The target is a ribosomal protein eL8/eL30/eS12/Gadd45 domain-containing protein from Bacillota.

Target sequence: MRKLTKADQFVVGVKQTAKAIEQGRAKEVFIARDAEHRVVARVIELCQEAGLPITYVETMRELGAACGIDVGASAVAVIG

Starting nanobody, numbered sequentially along the chain: EVQLLESGGGEVQPGGSLRLSCAASGFTDSILLMSWYRQAPGKQREWVSTIGRYGGTNYAESVKGRFTISRDNAKNTLYLQMSSLRAEDTAVYYCAKPKGHYLVGMSRESLEAYWGQGTLVTVKP

Predicted structure:
Amino acid sequence: MRKLTKADQFVVGVKQTAKAIEQGRAKEVFIARDAEHRVVARVIELCQEAGLPITYVETMRELGAACGIDVGASAVAVIG
Amino acid sequence: EVQLLESGGGEVQPGGSLRLSCAASGFTDSILLMSWYRQAPGKQREWVSTIGRYGGTNYAESVKGRFTISRDNAKNTLYLQMSSLRAEDTAVYYCAKPKGHYLVGMSRESLEAYWGQGTLVTVKP
């Protein structure tokens, strides 16, 4: 997965990602394959309803690293 | 000035393939999202597919497995590879670039986007 840069505006986390989608701000969404389905289910449904592009990343560790953080992430939304 | 120009439409037999292109020009910033929509005669415009800057995709259920969206960021060009075409795929195909907040697949009142003029795809019965 390509590392997100400072020029890329994004939010990290299931709640923040869902909020960005609901507000119409999300442009592209990343979801970790090893996240529990019930944790990411709402984000997946919102993306399908809105037709938002989804990229699956194999692990939460990889997704967190792509965002430049030391912890794993279940979902990330690009907003700008 | 901002323009979107579709090409690649034409007539094809059922089961055939076509590749549509959309050249984007006049945009000064990176294009974050691009989409394909289609409109058959007498029907509402419907969402087909969307691709993000980082390569994420999404497709309408009616085209999954048959259509592939892609983009060339260096050329600001959007593509739609259509395979296993059916009569119900006959439509004018439009590319779109959202202006701000966007709602793909939502009502037309919610969609603010730049639109191309469209390219006709006809799948013979």

All structures here are modeled, and the effects on binding are estimates that no experiment has tested.

The first mutant is L33V/T57F/V104K. In the starting binder, which serves as the reference, Leu33 in CDR1 rests against target Lys27 and Pro53, Thr57 in CDR2 pairs its backbone with target Ile54, and Val104 in CDR3 grazes target Glu49. This variant's predicted binding is stronger, and it becomes the reference. Val33 only brushes the old partners, Phe57 keeps the backbone pairing, and Lys104 packs against target Glu22 with a backbone hydrogen bond, though near the like charge of target Arg42. The new CDR3 contact may help, but the replacements cannot be credited separately.

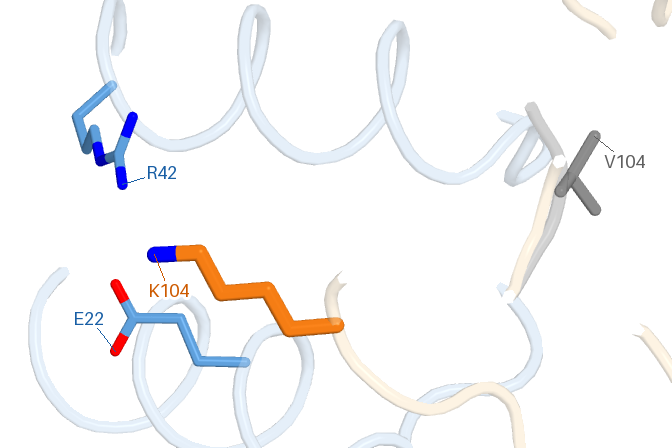
V104K near target Glu22 and Arg42, overlaid on the new pose, with the old side chain gray, the new one orange and target residues blue. Here and below, any dashes link polar atoms that lie close in one sampled model; the discussion ignores those that don't recur across predictions.

Y102I replaces a CDR3 tyrosine whose backbone hydrogen-bonds to that of target Gly24. Carrying Y102I, the binder is expected to attach about as firmly, and the reference stays. Ile102 only skims this loop glycine, and binder Lys104 is no longer close to target Arg42. Either the tyrosine contributes little, or reduced repulsion offsets its loss.

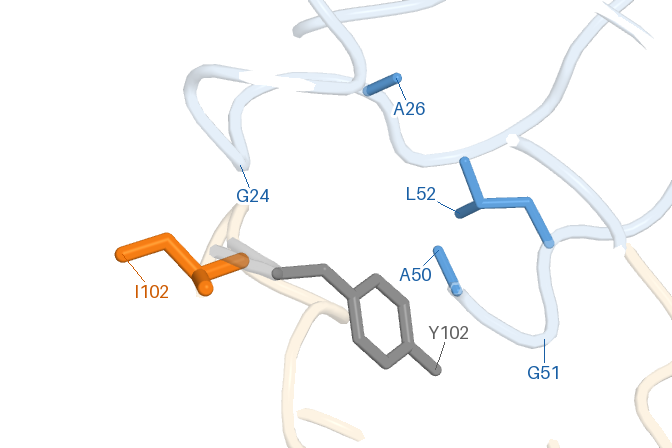
Y102I with target Gly24, Ala26 and Leu52.

H101Y alters a CDR3 histidine that lies against target Gly24, Arg25 and Lys27 and hydrogen-bonds to the Arg25 backbone. With H101Y in place, the binder is predicted to fall far short of the reference. Tyr101 contacts target Gly24, Ala26 and Lys27 but lacks the hydrogen bond. The longer ring probably cannot put a polar atom where histidine does.

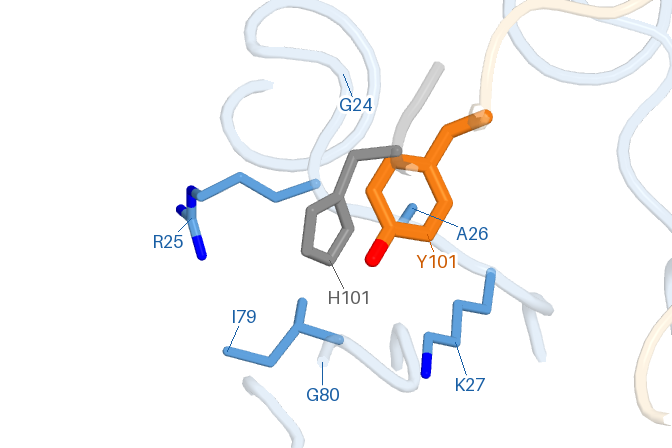
H101Y beside target Gly24, Arg25, Ala26 and Lys27.

D29F/Y102Q changes Asp29 in CDR1, which has no lasting target contact, and Tyr102, with its backbone bond to target Gly24. In the model, the pair seems favorable to binding, and it is carried forward. Phe29 also finds no stable partner, and Gln102 lightly touches target Arg25 and Lys27. Elsewhere, binder Val33 settles onto target Pro53, while binder His101 stops packing against target Gly24 and binder Lys104 is no longer near target Arg42. The gain may come from this resettling, as neither new side chain obviously explains it.

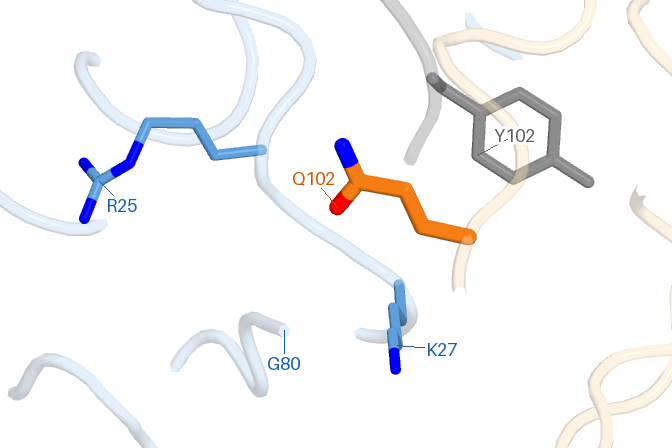
Y102Q with target Arg25, Lys27 and Gly80, overlaid on the new pose.

L32Y/L103G replaces leucines in CDR1 and CDR3, neither in steady contact with the target. If both are engineered in, the target is predicted to find the binder a tighter partner, and this mutant becomes the reference. Tyr32 remains without a regular partner, while Gly103 bonds backbone to backbone with target Gly24. Glycine's flexibility may let CDR3 approach that loop, although a contribution from Tyr32 cannot be excluded.

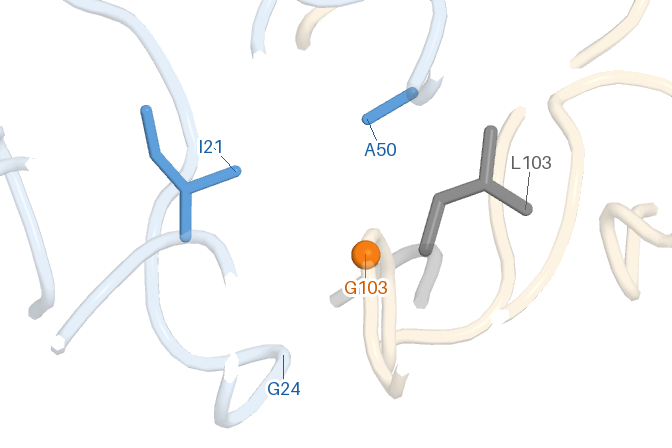
L103G with target Ile21, Gly24 and Ala50, overlaid on the new pose.

Y54K/G56M lies in CDR2. Binder Tyr54 packs against target Leu4, Glu28 and Phe30, hydrogen-bonds to Asp8 and makes a backbone bond to Glu28, while binder Gly56 makes a backbone bond to target Thr55. This variant's computed binding is far weaker than that of the reference. It cannot be placed reliably, so its contacts are unknown. Lysine is plausibly a poor substitute for a ring on this partly hydrophobic patch, and methionine may crowd the target strand.

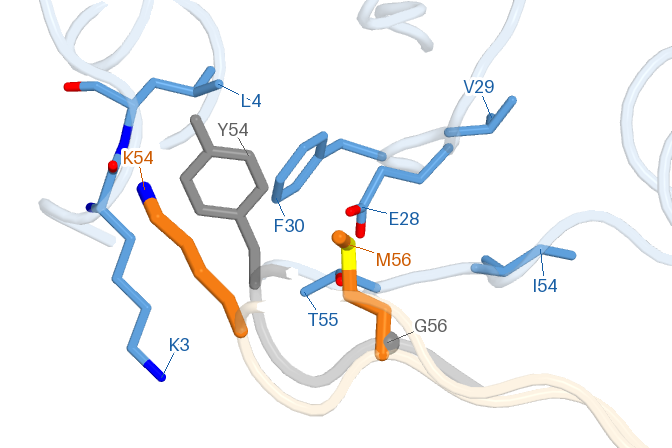
Y54K/G56M laid onto the reference pose, with target Leu4, Glu28, Phe30 and Thr55.

N58L/K104L/R108L exchanges polar residues for leucine. Binder Asn58 hydrogen-bonds to the backbone of target Leu52, and binder Lys104 brushes target Gln23 and Gly24. Arg108 in CDR3 lies on a target helix, bonding to the backbones of Gln48 and Glu49 and packing against Glu49 and Ala50. Carrying these leucines, the binder is expected to attach far less firmly. No dependable pose emerges. Leucine's side chain cannot form hydrogen bonds, which could matter at either 58 or 108.

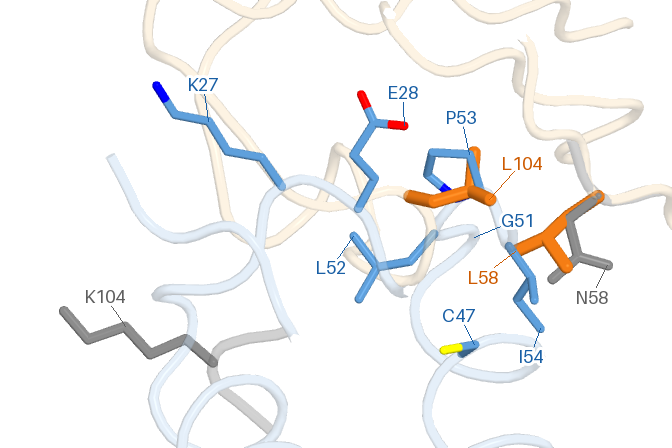
N58L and K104L laid onto the reference pose, with target Lys27, Cys47, Leu52 and Pro53.

T50V replaces a CDR2 threonine that hydrogen-bonds to the backbone of target Gly51 and rests on Pro53. With T50V in place, the binder outperforms the reference in predicted binding and takes its place. Val50 gives up the hydrogen bond and packs against both target Leu52 and Pro53, and framework Trp47 gains contact with target Gln48. Valine has nearly threonine's shape, with a methyl for the hydroxyl, so this spot appears to reward nonpolar packing over a polar bond.

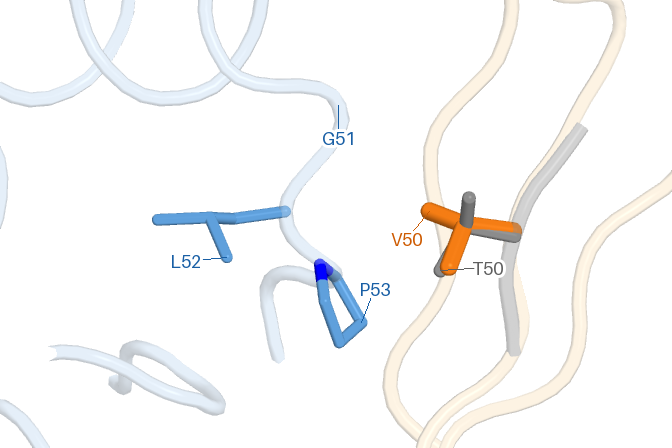
T50V against target Gly51, Leu52 and Pro53.

G52H/S107Y enlarges small binder residues: Gly52 grazes target Glu28 and Pro53, and Ser107 grazes target Glu49 and Ala50. Placed in the reference, the pair seems strongly unfavorable to modeled binding. The mutant has no trustworthy pose. One or both rings may need more room than the interface offers.

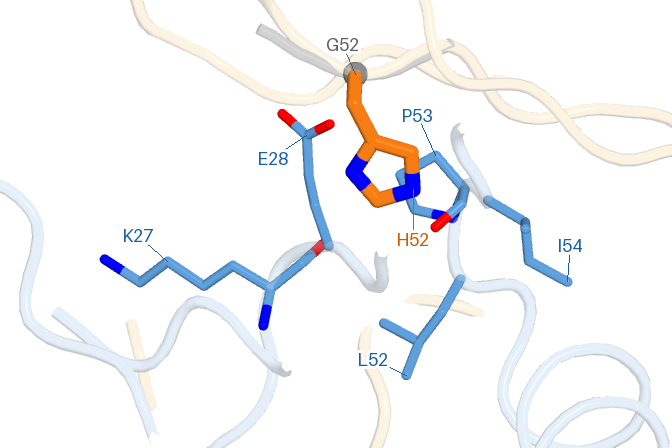
G52H laid onto the reference pose, with target Lys27, Glu28 and Pro53.

V50T/Q102S changes binder Val50, which sits on target Leu52 and Pro53, and binder Gln102, which skims target Gly24 and Lys27. With both engineered in, the target is expected to find the binder a looser partner. Thr50 regains the bond to target Gly51 but loses the Leu52 packing, and binder Trp47 leaves target Gln48. Ser102 just reaches target Lys27. Since this reverses T50V, position 50 is the likelier cause.

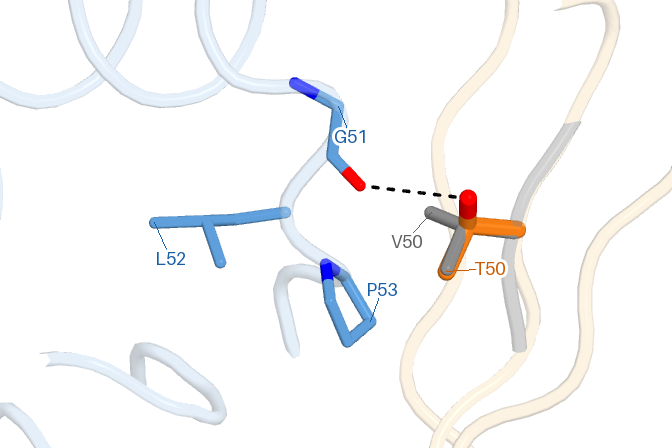
V50T against target Gly51, Leu52 and Pro53.

N58W/Q102H replaces the asparagine bonded to the backbone of target Leu52, along with the lightly engaged binder Gln102. Binding of this variant is predicted to be much weaker than that of the reference, and the model gives no reliable arrangement. Asn58 is the stronger suspect, since its short amide makes a specific bond that bulky tryptophan is unlikely to reproduce, whereas position 102 has already accepted quite different residues.

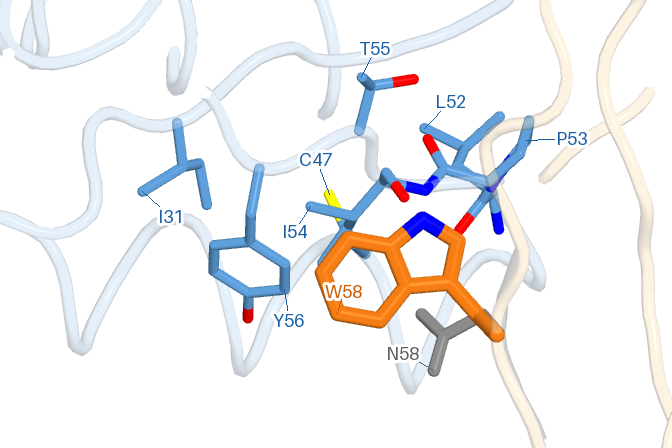
N58W laid onto the reference pose, with target Cys47, Leu52, Pro53 and Ile54.

V50T/Y54R/G103Y again removes the valine on target Leu52 and Pro53. Binder Tyr54 now packs against target Arg2, Glu28, Phe30 and Val78, still bonding to Asp8 and Glu28, and binder Gly103 brushes target Gln23 and Gly24. Carrying all three replacements, the binder is predicted to hold on far less firmly. Its position on the target is unresolved. Despite the nearby acids, arginine may fit the tyrosine's site poorly and repel target Arg2, though the other replacements may add to the loss.

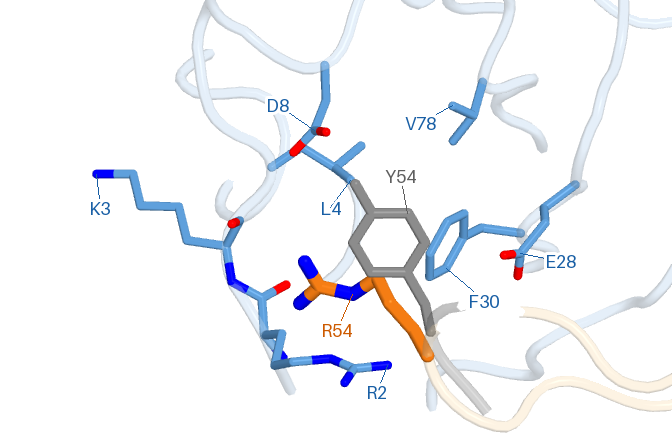
Y54R laid onto the reference pose, with target Arg2, Asp8, Glu28, Phe30 and Val78.

V50T/Q102S/G103Y changes the same valine together with binder Gln102 and Gly103, both in glancing contact around target Gly24. With these in place, the binder underperforms the reference in computed binding. Thr50 again trades packing on target Leu52 for the Gly51 bond, and binder Ser102 and Tyr103 only graze target Gly24. The loss resembles that of V50T/Q102S, suggesting that Tyr103 can be accommodated and that Y54R drives the previous mutant's larger drop.

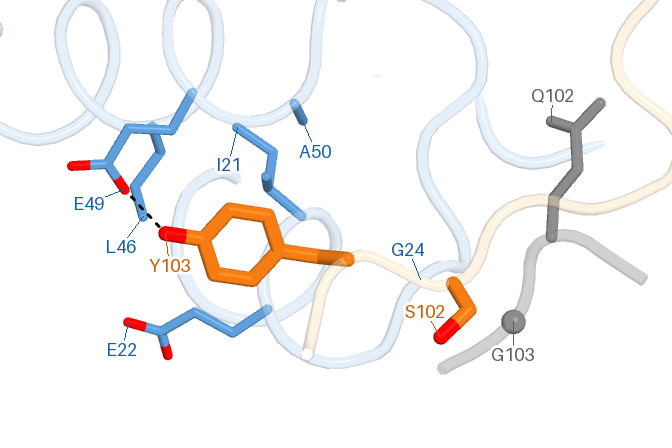
Q102S and G103Y with target Glu22, Gly24, Glu49 and Ala50, overlaid on the new pose.

G52N/Y54F/F57T falls entirely in CDR2, where Gly52 skims target Glu28 and Pro53, Tyr54 covers the patch around target Phe30, and Phe57 pairs its backbone with target Ile54. The combination seems highly unfavorable to predicted binding. The binder adopts a different pose: its Asn52 bonds to the backbones of target Ala50 and Gly51, its Phe54 moves to target Ala26 and Lys27, and its Thr57 pairs with target Gly51. Thr57 supports the original pairing in the starting design, so a side chain at 52 may be what displaces the loop, but this is not isolated.

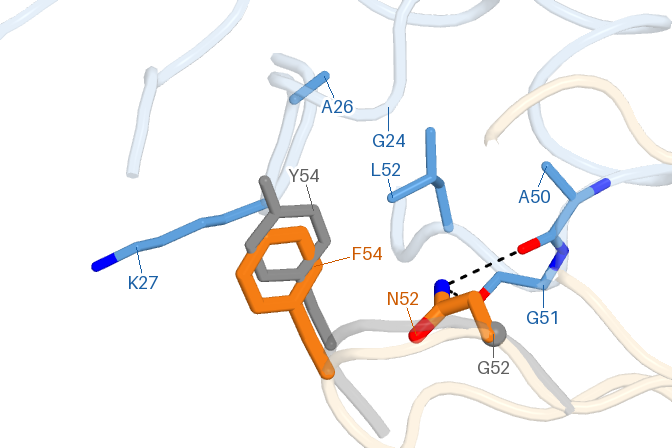
G52N and Y54F with target Ala26, Lys27, Ala50 and Gly51, overlaid on the new pose.

N58L changes only the asparagine that bonds to the backbone of target Leu52. If it is engineered in, the target is predicted to find the binder a far looser partner. No convincing pose is obtained. Leucine is close to asparagine in size, so the loss probably reflects the missing amide and its hydrogen bond. This replacement could by itself account for the N58L/K104L/R108L result.

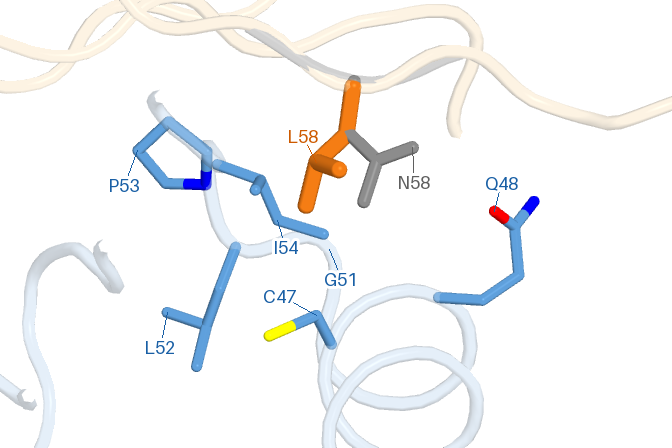
N58L laid onto the reference pose, with target Cys47, Gly51 and Leu52.

G56L/S107R replaces binder Gly56, whose backbone bonds to target Thr55, and binder Ser107, at the edge of target Glu49 and Ala50. This variant's estimated binding is much weaker than that of the reference, and its placement is uncertain. As with G56M, a side chain at 56 may keep CDR2 from lying against the target strand, but bulk at 107 is also a possible cause.

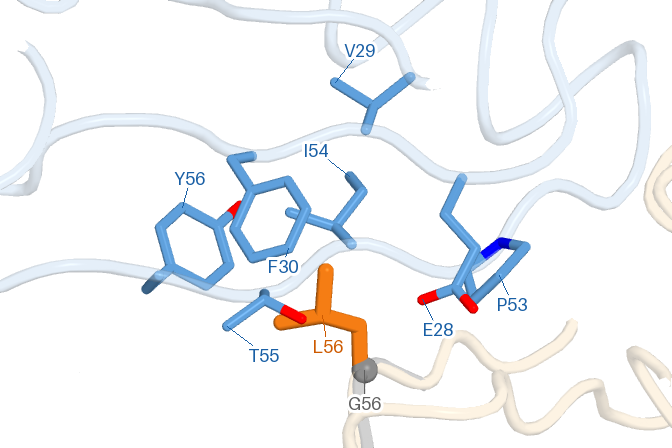
G56L laid onto the reference pose, with target Glu28, Phe30, Ile54 and Thr55.

Y54F/G55T removes the hydroxyl from binder Tyr54, which hydrogen-bonds to target Asp8, and enlarges binder Gly55, which lightly touches target Glu28 and Thr55. Carrying both, the binder is expected to attach with about equal firmness, so the reference is kept. Phe54 packs against target Leu4, Glu28, Phe30 and Val78 and retains the backbone bond to Glu28, while binder Thr55 stays marginal. The ring appears to matter more than the hydroxyl, although a salt bridge gained between binder Arg53 and target Asp8 may compensate for the lost bond.

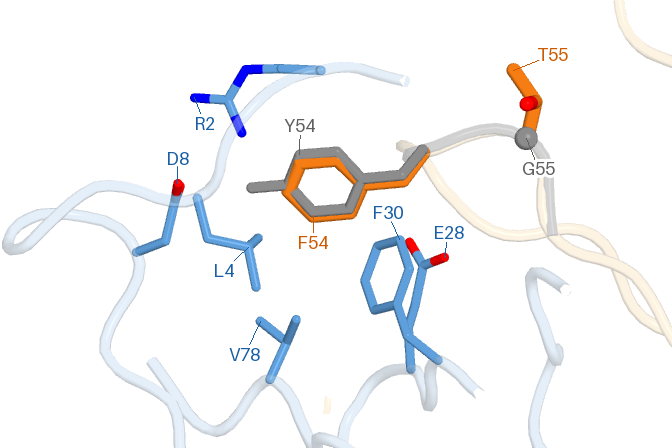
Y54F/G55T with target Leu4, Asp8, Glu28, Phe30 and Val78.

The best design of the series is the reference established by T50V. It carries D29F/L32Y/L33V/T50V/T57F/Y102Q/L103G/V104K, has a confidently modeled interface, and is predicted to bind far better than the start.

Final sequence: EVQLLESGGGEVQPGGSLRLSCAASGFTFSIYVMSWYRQAPGKQREWVSVIGRYGGFNYAESVKGRFTISRDNAKNTLYLQMSSLRAEDTAVYYCAKPKGHQGKGMSRESLEAYWGQGTLVTVKP

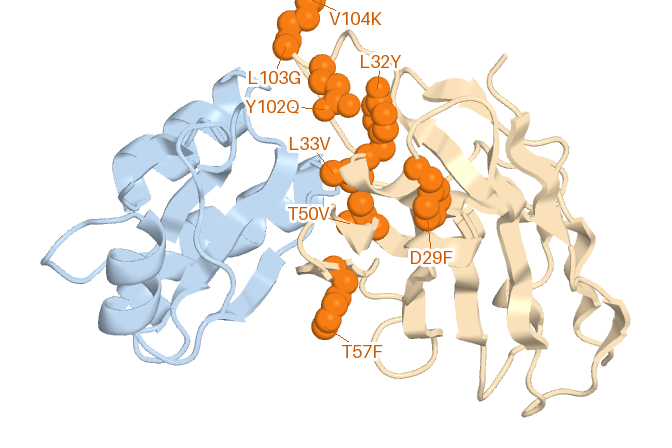
The final complex, with the target pale blue, the binder pale orange and side chains that differ from the start as orange spheres.

The predictions favor a binder whose CDR2 lies along the target strand at Ile54 and Thr55, held by backbone hydrogen bonds from binder positions 56 and 57. They favor an aromatic ring at 54 for the patch around target Glu28, Phe30 and Val78, asparagine at 58 for the backbone of target Leu52, and valine over threonine at 50 for target Leu52 and Pro53. Binder Val33 and Trp47 add packing around that same loop. In CDR3, histidine is preferred to tyrosine at 101, position 102 is fairly permissive, and Arg108 contacts the target helix at Gln48 and Glu49, though it is never tested alone.

The clearest replacements to avoid are N58L and H101Y. A positive charge at 54, side chains in place of Gly52 or Gly56, and large residues at 107 also accompany large predicted losses, but that evidence comes only from mutants with several replacements.